The starting design was a helical minibinder of 86 residues, set against a bacterial thioredoxin.

Target: MSQVASVGEGNFETEVVQASEVVVVDFWAEWCSPCKMLSPVLDKVASRYEGKLKVVKCNIDENNDIAAKYAIYSIPNLVFFRDGQVVNQAVGYMGEAQLAAKVDEVLES

Starting design: SEEEERDRRFQREMERLIERFRRKLIRALRRGESTDSDYPEFKREFRRVGRKYGVDGDEKQYKFFFYRAVRQARRQLRRRRRRRRQ

Folding the sequences together gives this model.
């Protein structure tokens, strides 16, 4: 069971742009096999960084305009937000160790 | 970081590719031509950029982003036509 909440047009502003913590948004689609492989990695990271990092997911089939606004040109695509601004991005699948290192880098910057 | 710079370069090159094809698609739509004839070149270029930056793709991904560009081109053409009438 995924503990990562979904965001879309109805709540993207409040859950991502207005969030007080750093947010990572997982842009994905049902047809994207590596996105599905990334899901359990993100569950572990969400648990590991609870209180420091907010992890959410955004389905690009359901949220075409959001995906276009944030220049999503390949998935999986992890976009990091701080204070409503994109501060980092990771393109493509990565494992837990790699993702944790990226999260640490973002939180330290 | 090296990964961050690579991802930024990938994003910029993809943005330029999408923008170039959106312009081609607007021209095709204005002429009443099929946009499907542009897909083979779009797929080749999308794959080329992906390989350059180590970003894998598949047919579903190429089609998704191509048809997003088609939708964007249609929307942009409708806006241009409304402005000309005003």
């Amino acid at each position: 069971m995924s503990q990562v909440a979904s965001v879309g047009e109805g709540n993207f502003e409040t859950e991502v742009v207005q969030a007080s913590e750093v947010v990572v948004v997982d842009f994905w689609a049902e047809w994207c096999s590596p996105c599905k492989m990334l899901s359990p990695v993100l569950d572990k990271v969400a648990s590991r960084y609870e209180g420091k990092l907010k992890v959410v997911k955004c389905n690009i089939d359901e949220n075409n305009d959001i995906a276009a606004k944030y220049a999503i040109y390949s998935i999986p695509n992890l976009v990091f937000f701080r204070d409503g601004q994109v501060v980092n991005q990771a393109v493509g699948y990565m494992g837990e160790a790699q993702l944790a290192a990226k999260v640490d880098e973002v939180l330290e910057s | 970081s090296e990964e961050e710079e690579r991802d930024r370069r990938f994003q910029r090159e993809m943005e330029r590719l999408i923008e170039r094809f959106r312009r081609k698609l607007i021209r095709a739509l204005r002429r009443g031509e099929s946009t499907d004839s542009d897909y083979p070149e779009f797929k080749r270029e999308f794959r080329r950029v992906g390989r350059k930056y180590g970003v894998d793709g598949d047919e579903k991904q190429y089609k998704f982003f191509f048809y997003r560009a088609v939708r964007q081109a249609r929307r942009q053409l409708r806006r241009r036509r409304r402005r000309r009438r005003q």

The binder sat mainly on its first and third helices. From helix 1, F10 lay against the target's S74 and V91, while M14, E15 and I18 gathered around the target's Y73. From helix 3, K60, Q61 and F64 met the target's W31, and F65 covered its I72, Y73 and S74. Every structure and outcome described here came from a computer prediction, not from an experiment.

The first design combined F65I and R68M, which seemed to lower predicted affinity. F65 had spanned three target residues, but the smaller isoleucine reached only Y73. Methionine kept R68's contact with the target's A68 and added Y73, but could not hydrogen-bond to the backbone of I72. Lost aromatic coverage was a plausible cause, although the two changes were not separated.

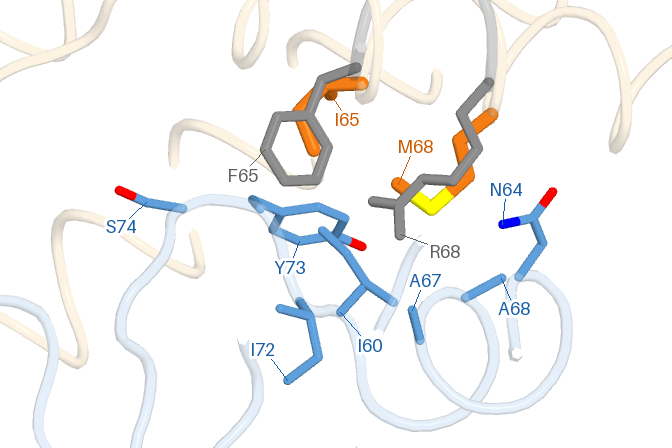
F65I and R68M near the target's A68, I72, Y73 and S74, with old side chains gray, new ones orange and target residues blue. Dashes in these pictures mark polar contacts in a single prediction; the discussion ignores those that don't recur across predictions.

The K60R variant looked, in the model, like a worse binder than the best design so far, still the starting sequence. Both lysine and arginine rested on the target's W31, as long cationic side chains often do on aromatic rings. The contacts did not explain the drop.

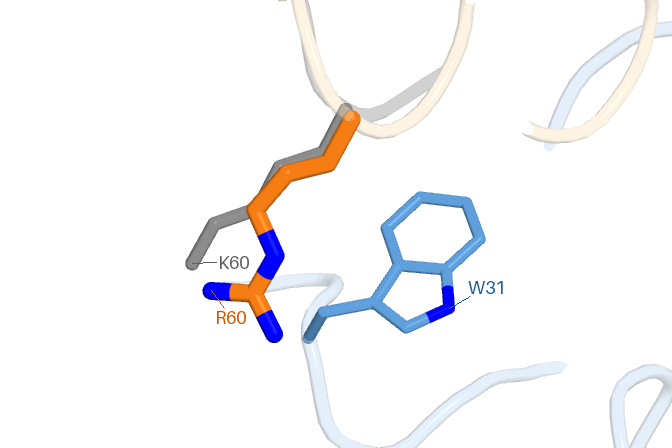
K60R beside the target's W31.

Once Q11Y, Q61I and R68I were in the sequence, predicted affinity fell sharply, and the model could not place the binder reliably. The original side chains had hydrogen-bonded to the target backbone at A71, I75 and I72, respectively. Isoleucine has no polar group for this, and tyrosine presents one at a very different distance, so the combination may have removed too many anchors.

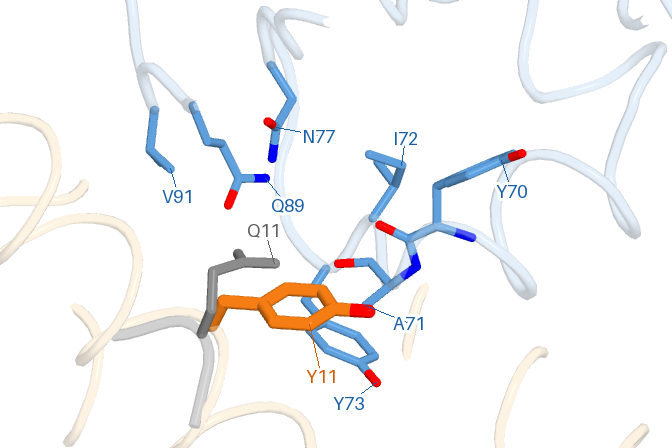
Q11Y laid onto the earlier design's pose, near the target's A71, Y73, Q89 and V91.

In terms of predicted binding, E4Q with R6E made the binder inferior to the best design so far. Glutamine removed a negative charge near the target's E105 and still touched N88, but lost E4's hydrogen bond to it. Position 6 had no stable contact before or after. Either the missing bond or the charge reversal could have mattered.

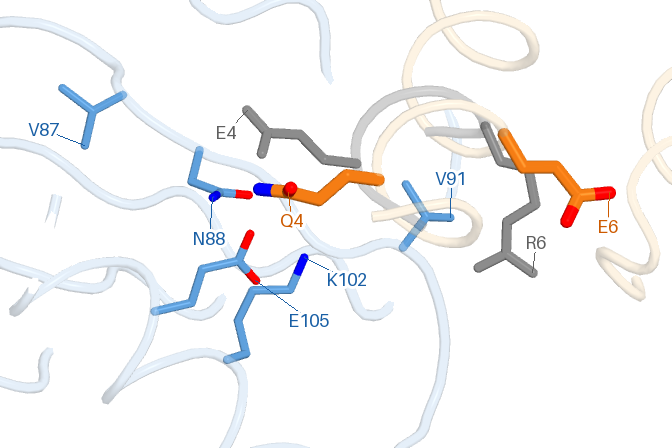
E4Q and R6E with the target's N88, V91, K102 and E105.

Together, E4Q, I18L and R68K appeared detrimental to modelled binding. Leucine preserved the contact with the target's Y73, but Q4 only grazed the area around N88. Lysine kept arginine's charge yet merely brushed the target's A68 and I72, without the backbone hydrogen bond. Two separate patches thus seemed to loosen.

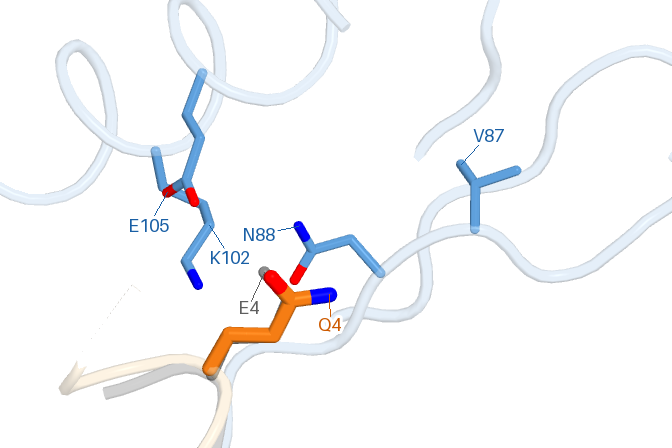
E4Q near the target's V87, N88, K102 and E105.

On its own, Q61V seemed to leave predicted affinity far lower, with no dependable bound arrangement. Q61 had lain against the target's W31 and S74 and hydrogen-bonded to both S74 and the backbone of I75. Valine is short, nonpolar and less suited to a helix. Like the earlier design containing isoleucine here, it suggested a need for glutamine's reach and polar tip.

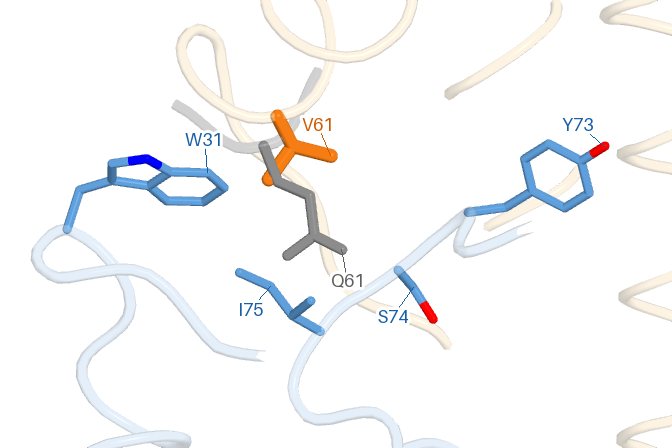
Q61V among the target's W31, Y73, S74 and I75.

The variant carrying E4Q and R68H looked like a much worse binder in the prediction, which settled on no convincing placement. Both changes replaced hydrogen-bonding partners of the target, at N88 and I72. Other designs with E4Q had stayed docked, hinting that the rigid histidine ring fitted poorly by the target's A68, though it was not tested alone.

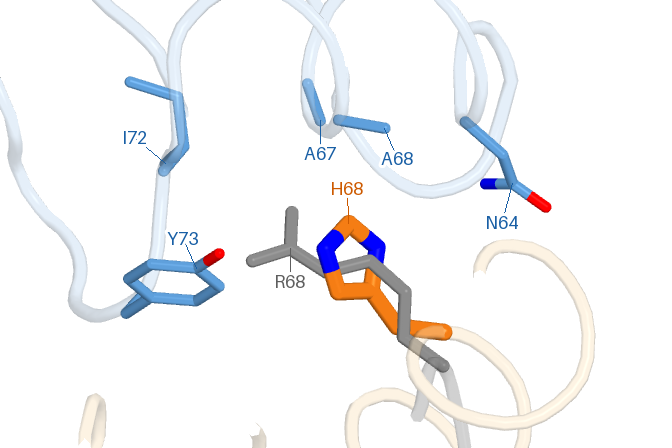
R68H near the target's N64, A68, I72 and Y73.

With F10M and F64H in place, computed affinity dropped steeply and the binding position became uncertain. F10 had covered the target's S74 and V91, and F64 its W31, I60 and D61. Flexible methionine and smaller, more polar histidine probably could not reproduce those broad hydrophobic faces, but their shares of the loss were unknown.

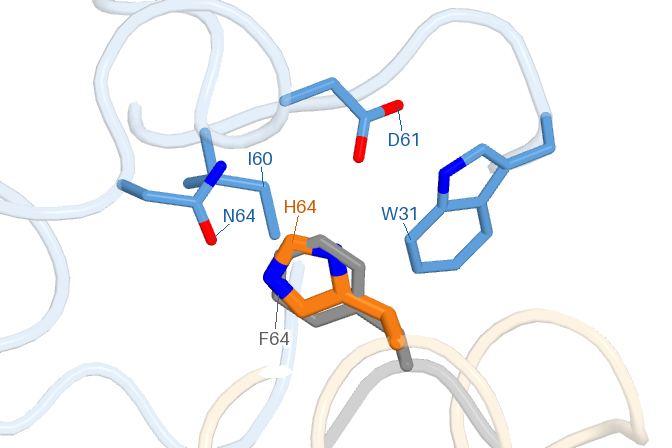
F64H beside the target's W31, I60, D61 and N64.

The change E15G presumably made the binder superior in modelled binding, and it became the best design so far. Glutamate had pressed against the target's Y73, whereas glycine hardly met it. Elsewhere, the binder's R6 gained a hydrogen bond to the backbone of the target's V91. Glycine usually destabilizes a helix, but removing a charged side chain beside the tyrosine may have let helix 1 settle more favorably.

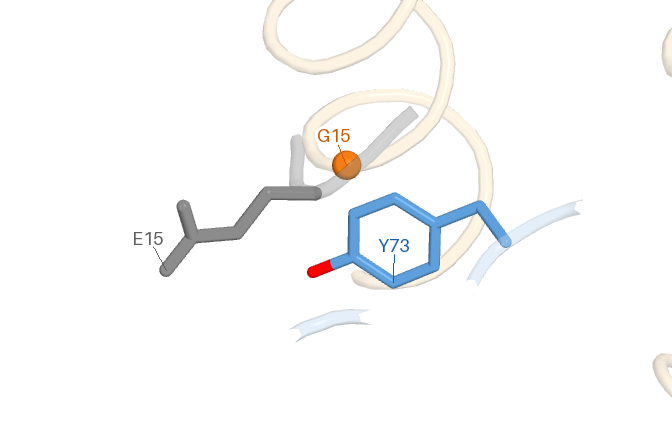
E15G next to the target's Y73.

Added to this new background, V55I and F64M appeared severely detrimental to predicted binding, leaving no trustworthy complex. V55, in a binder loop, had touched the target's V91, and isoleucine was only one carbon larger. Methionine, however, removed the ring that had rested on the target's W31 and I60. Suspicion fell on F64, since both designs replacing it had fared badly, though neither isolated it.

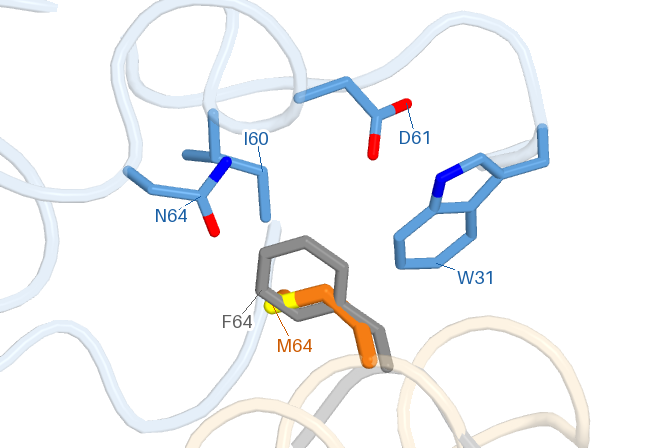
F64M laid onto the earlier design's pose, near the target's W31, I60, D61 and N64.

The pair E4Y and Q72E seemed to leave predicted affinity about where it was. Tyrosine removed the like charge near the target's E105 and spread across V87, N88 and Q89. Meanwhile, position 72 lost its faint touch on the target's A68, and R6 lost its backbone hydrogen bond. Gains and losses may have cancelled, and neither change was kept.

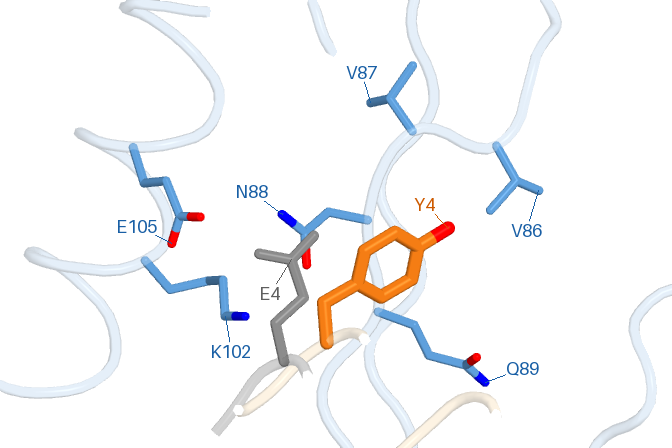
E4Y near the target's V87, N88, Q89 and E105.

The variant with F46M and R68L looked like a better binder in the model, and both changes were carried forward with E15G. Position 46, in helix 2, only skimmed the target's Y73 before and after. Leucine gave up R68's backbone hydrogen bond but nestled against the target's N64 and A68. The binder's R71 also gained a salt bridge to the target's D65, Q72 settled on A68, and Q11 reached Y73. The bond from position 68 was evidently dispensable here. Leucine's shape may have suited this spot, although F46M could have contributed.

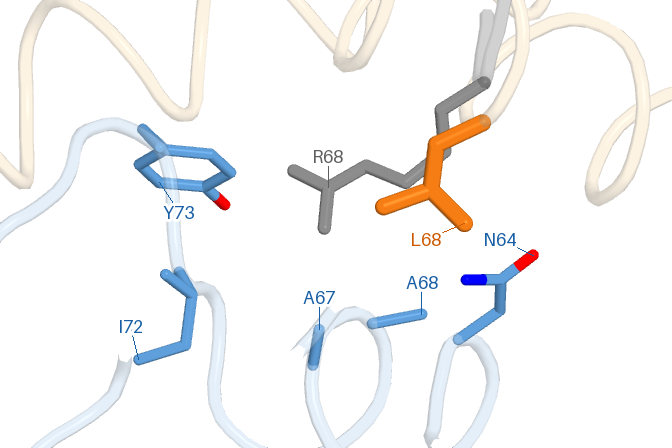
R68L near the target's N64, A68, I72 and Y73.

Once K60R was introduced into this sequence, predicted affinity was essentially unchanged. Arginine again lay on the target's W31, just as lysine had. The earlier penalty did not recur, but the larger charged group found no additional partner, and lysine stayed.

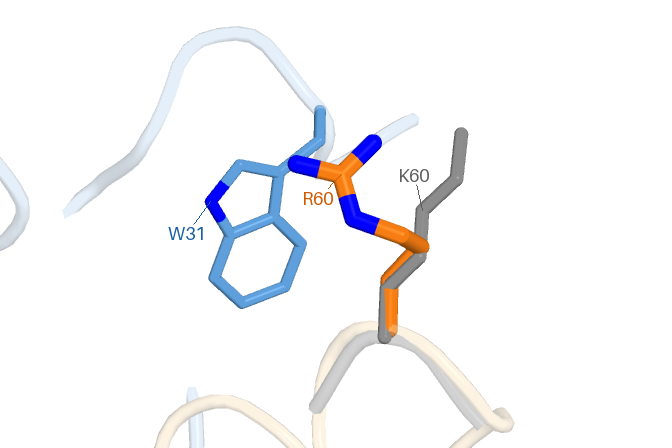
K60R against the target's W31.

For predicted binding, E4D, I18F and M46S together made the binder superior to the best design so far, and all three were kept. Aspartate formed a salt bridge with the target's K102, although it remained near the like-charged E105. Phenylalanine maintained the contact with the target's Y73, now pairing one aromatic ring with another. Serine left position 46 without a lasting target contact. The salt bridge and the ring were both plausible sources of the gain.

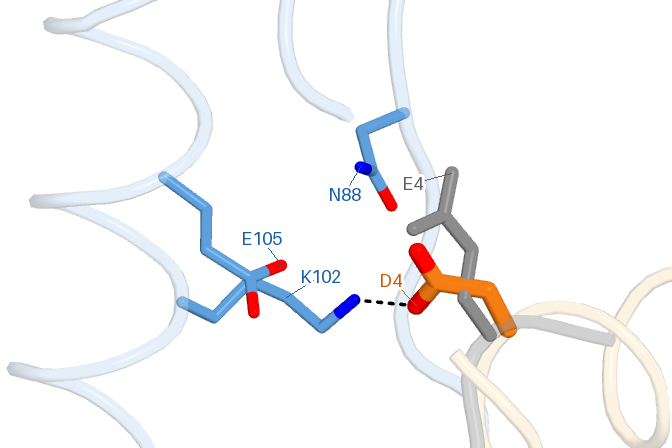
E4D near the target's N88, K102 and E105.

Tried on the updated sequence, K60R appeared inconsequential for modelled binding and was not retained. Either side chain contacted only the target's W31. Across the backgrounds tested, arginine had offered no advantage over lysine.

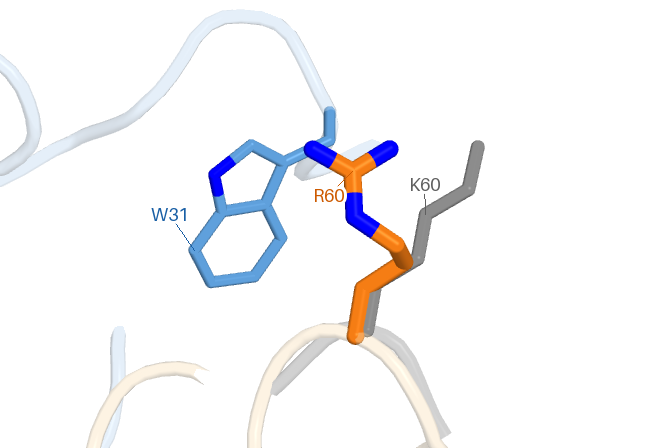
K60R alongside the target's W31.

By itself, V55I seemed to leave predicted affinity at much the same level, so valine remained. Isoleucine touched the target's V91 as valine had, and the binder's Q61 regained a hydrogen bond to S74 without a clear overall benefit. This tolerance further implicated F64M in the earlier paired loss, though the background had since changed.

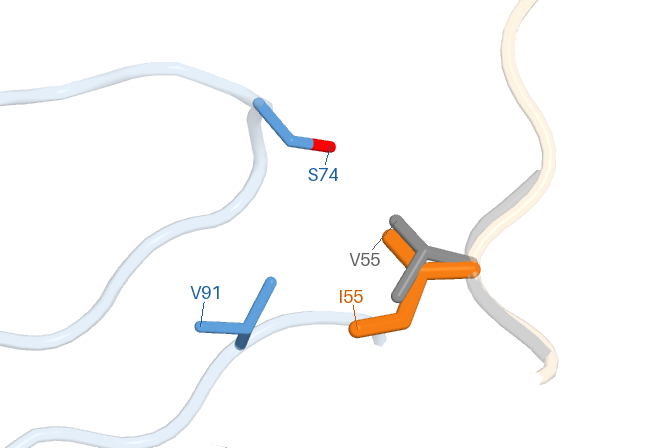
V55I near the target's S74 and V91.

The best design overall therefore carried E4D, E15G, I18F, F46S (by way of methionine) and R68L. It was predicted to bind far better than the starting design, with a confidently modelled interface.

Final design: SEEDERDRRFQREMGRLFERFRRKLIRALRRGESTDSDYPEFKRESRRVGRKYGVDGDEKQYKFFFYLAVRQARRQLRRRRRRRRQ

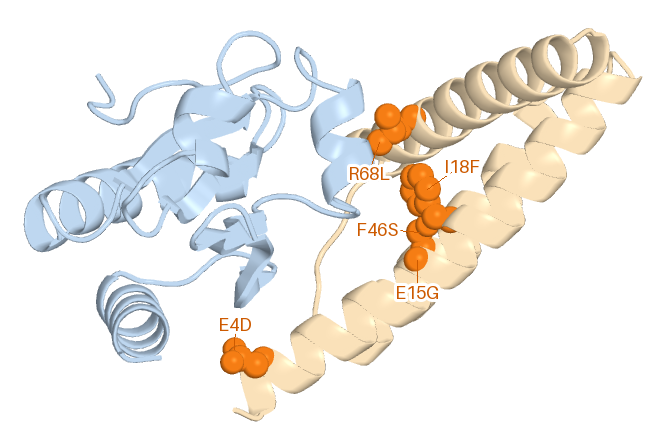
The whole final complex, with the target pale blue, the binder pale orange and side chains that differ from the start shown as orange spheres.

The predictions favored a binder that covered the target's exposed loops with hydrophobic side chains. In the final design, F64 lay on the target's W31 and I60, F65 on I60 and the stretch from I72 to S74, and F10 on S74 and V91. M14 and F18 flanked the target's Y73, with glycine preferred to glutamate at binder position 15. Leucine at 68 fitted beside the target's N64, while position 55 accepted valine or isoleucine against V91.

Polar contacts completed that surface. Glutamine at 61, bonded to the backbone of the target's I75, had the clearest individual support. Q11 bonded to the target backbone at A71, and R6 and D7 did so at V91. At the edges, the favored design paired D4 with the target's K102 and R75 with its D65, and lysine sufficed at binder position 60.

The predictions argued most directly against a short, branched, nonpolar residue at 61. They also disfavored designs that replaced the phenylalanines at 10, 64 or 65, introduced glutamine at 4, or put methionine, isoleucine, lysine or histidine at 68, although each of those changes was seen only in combination with others.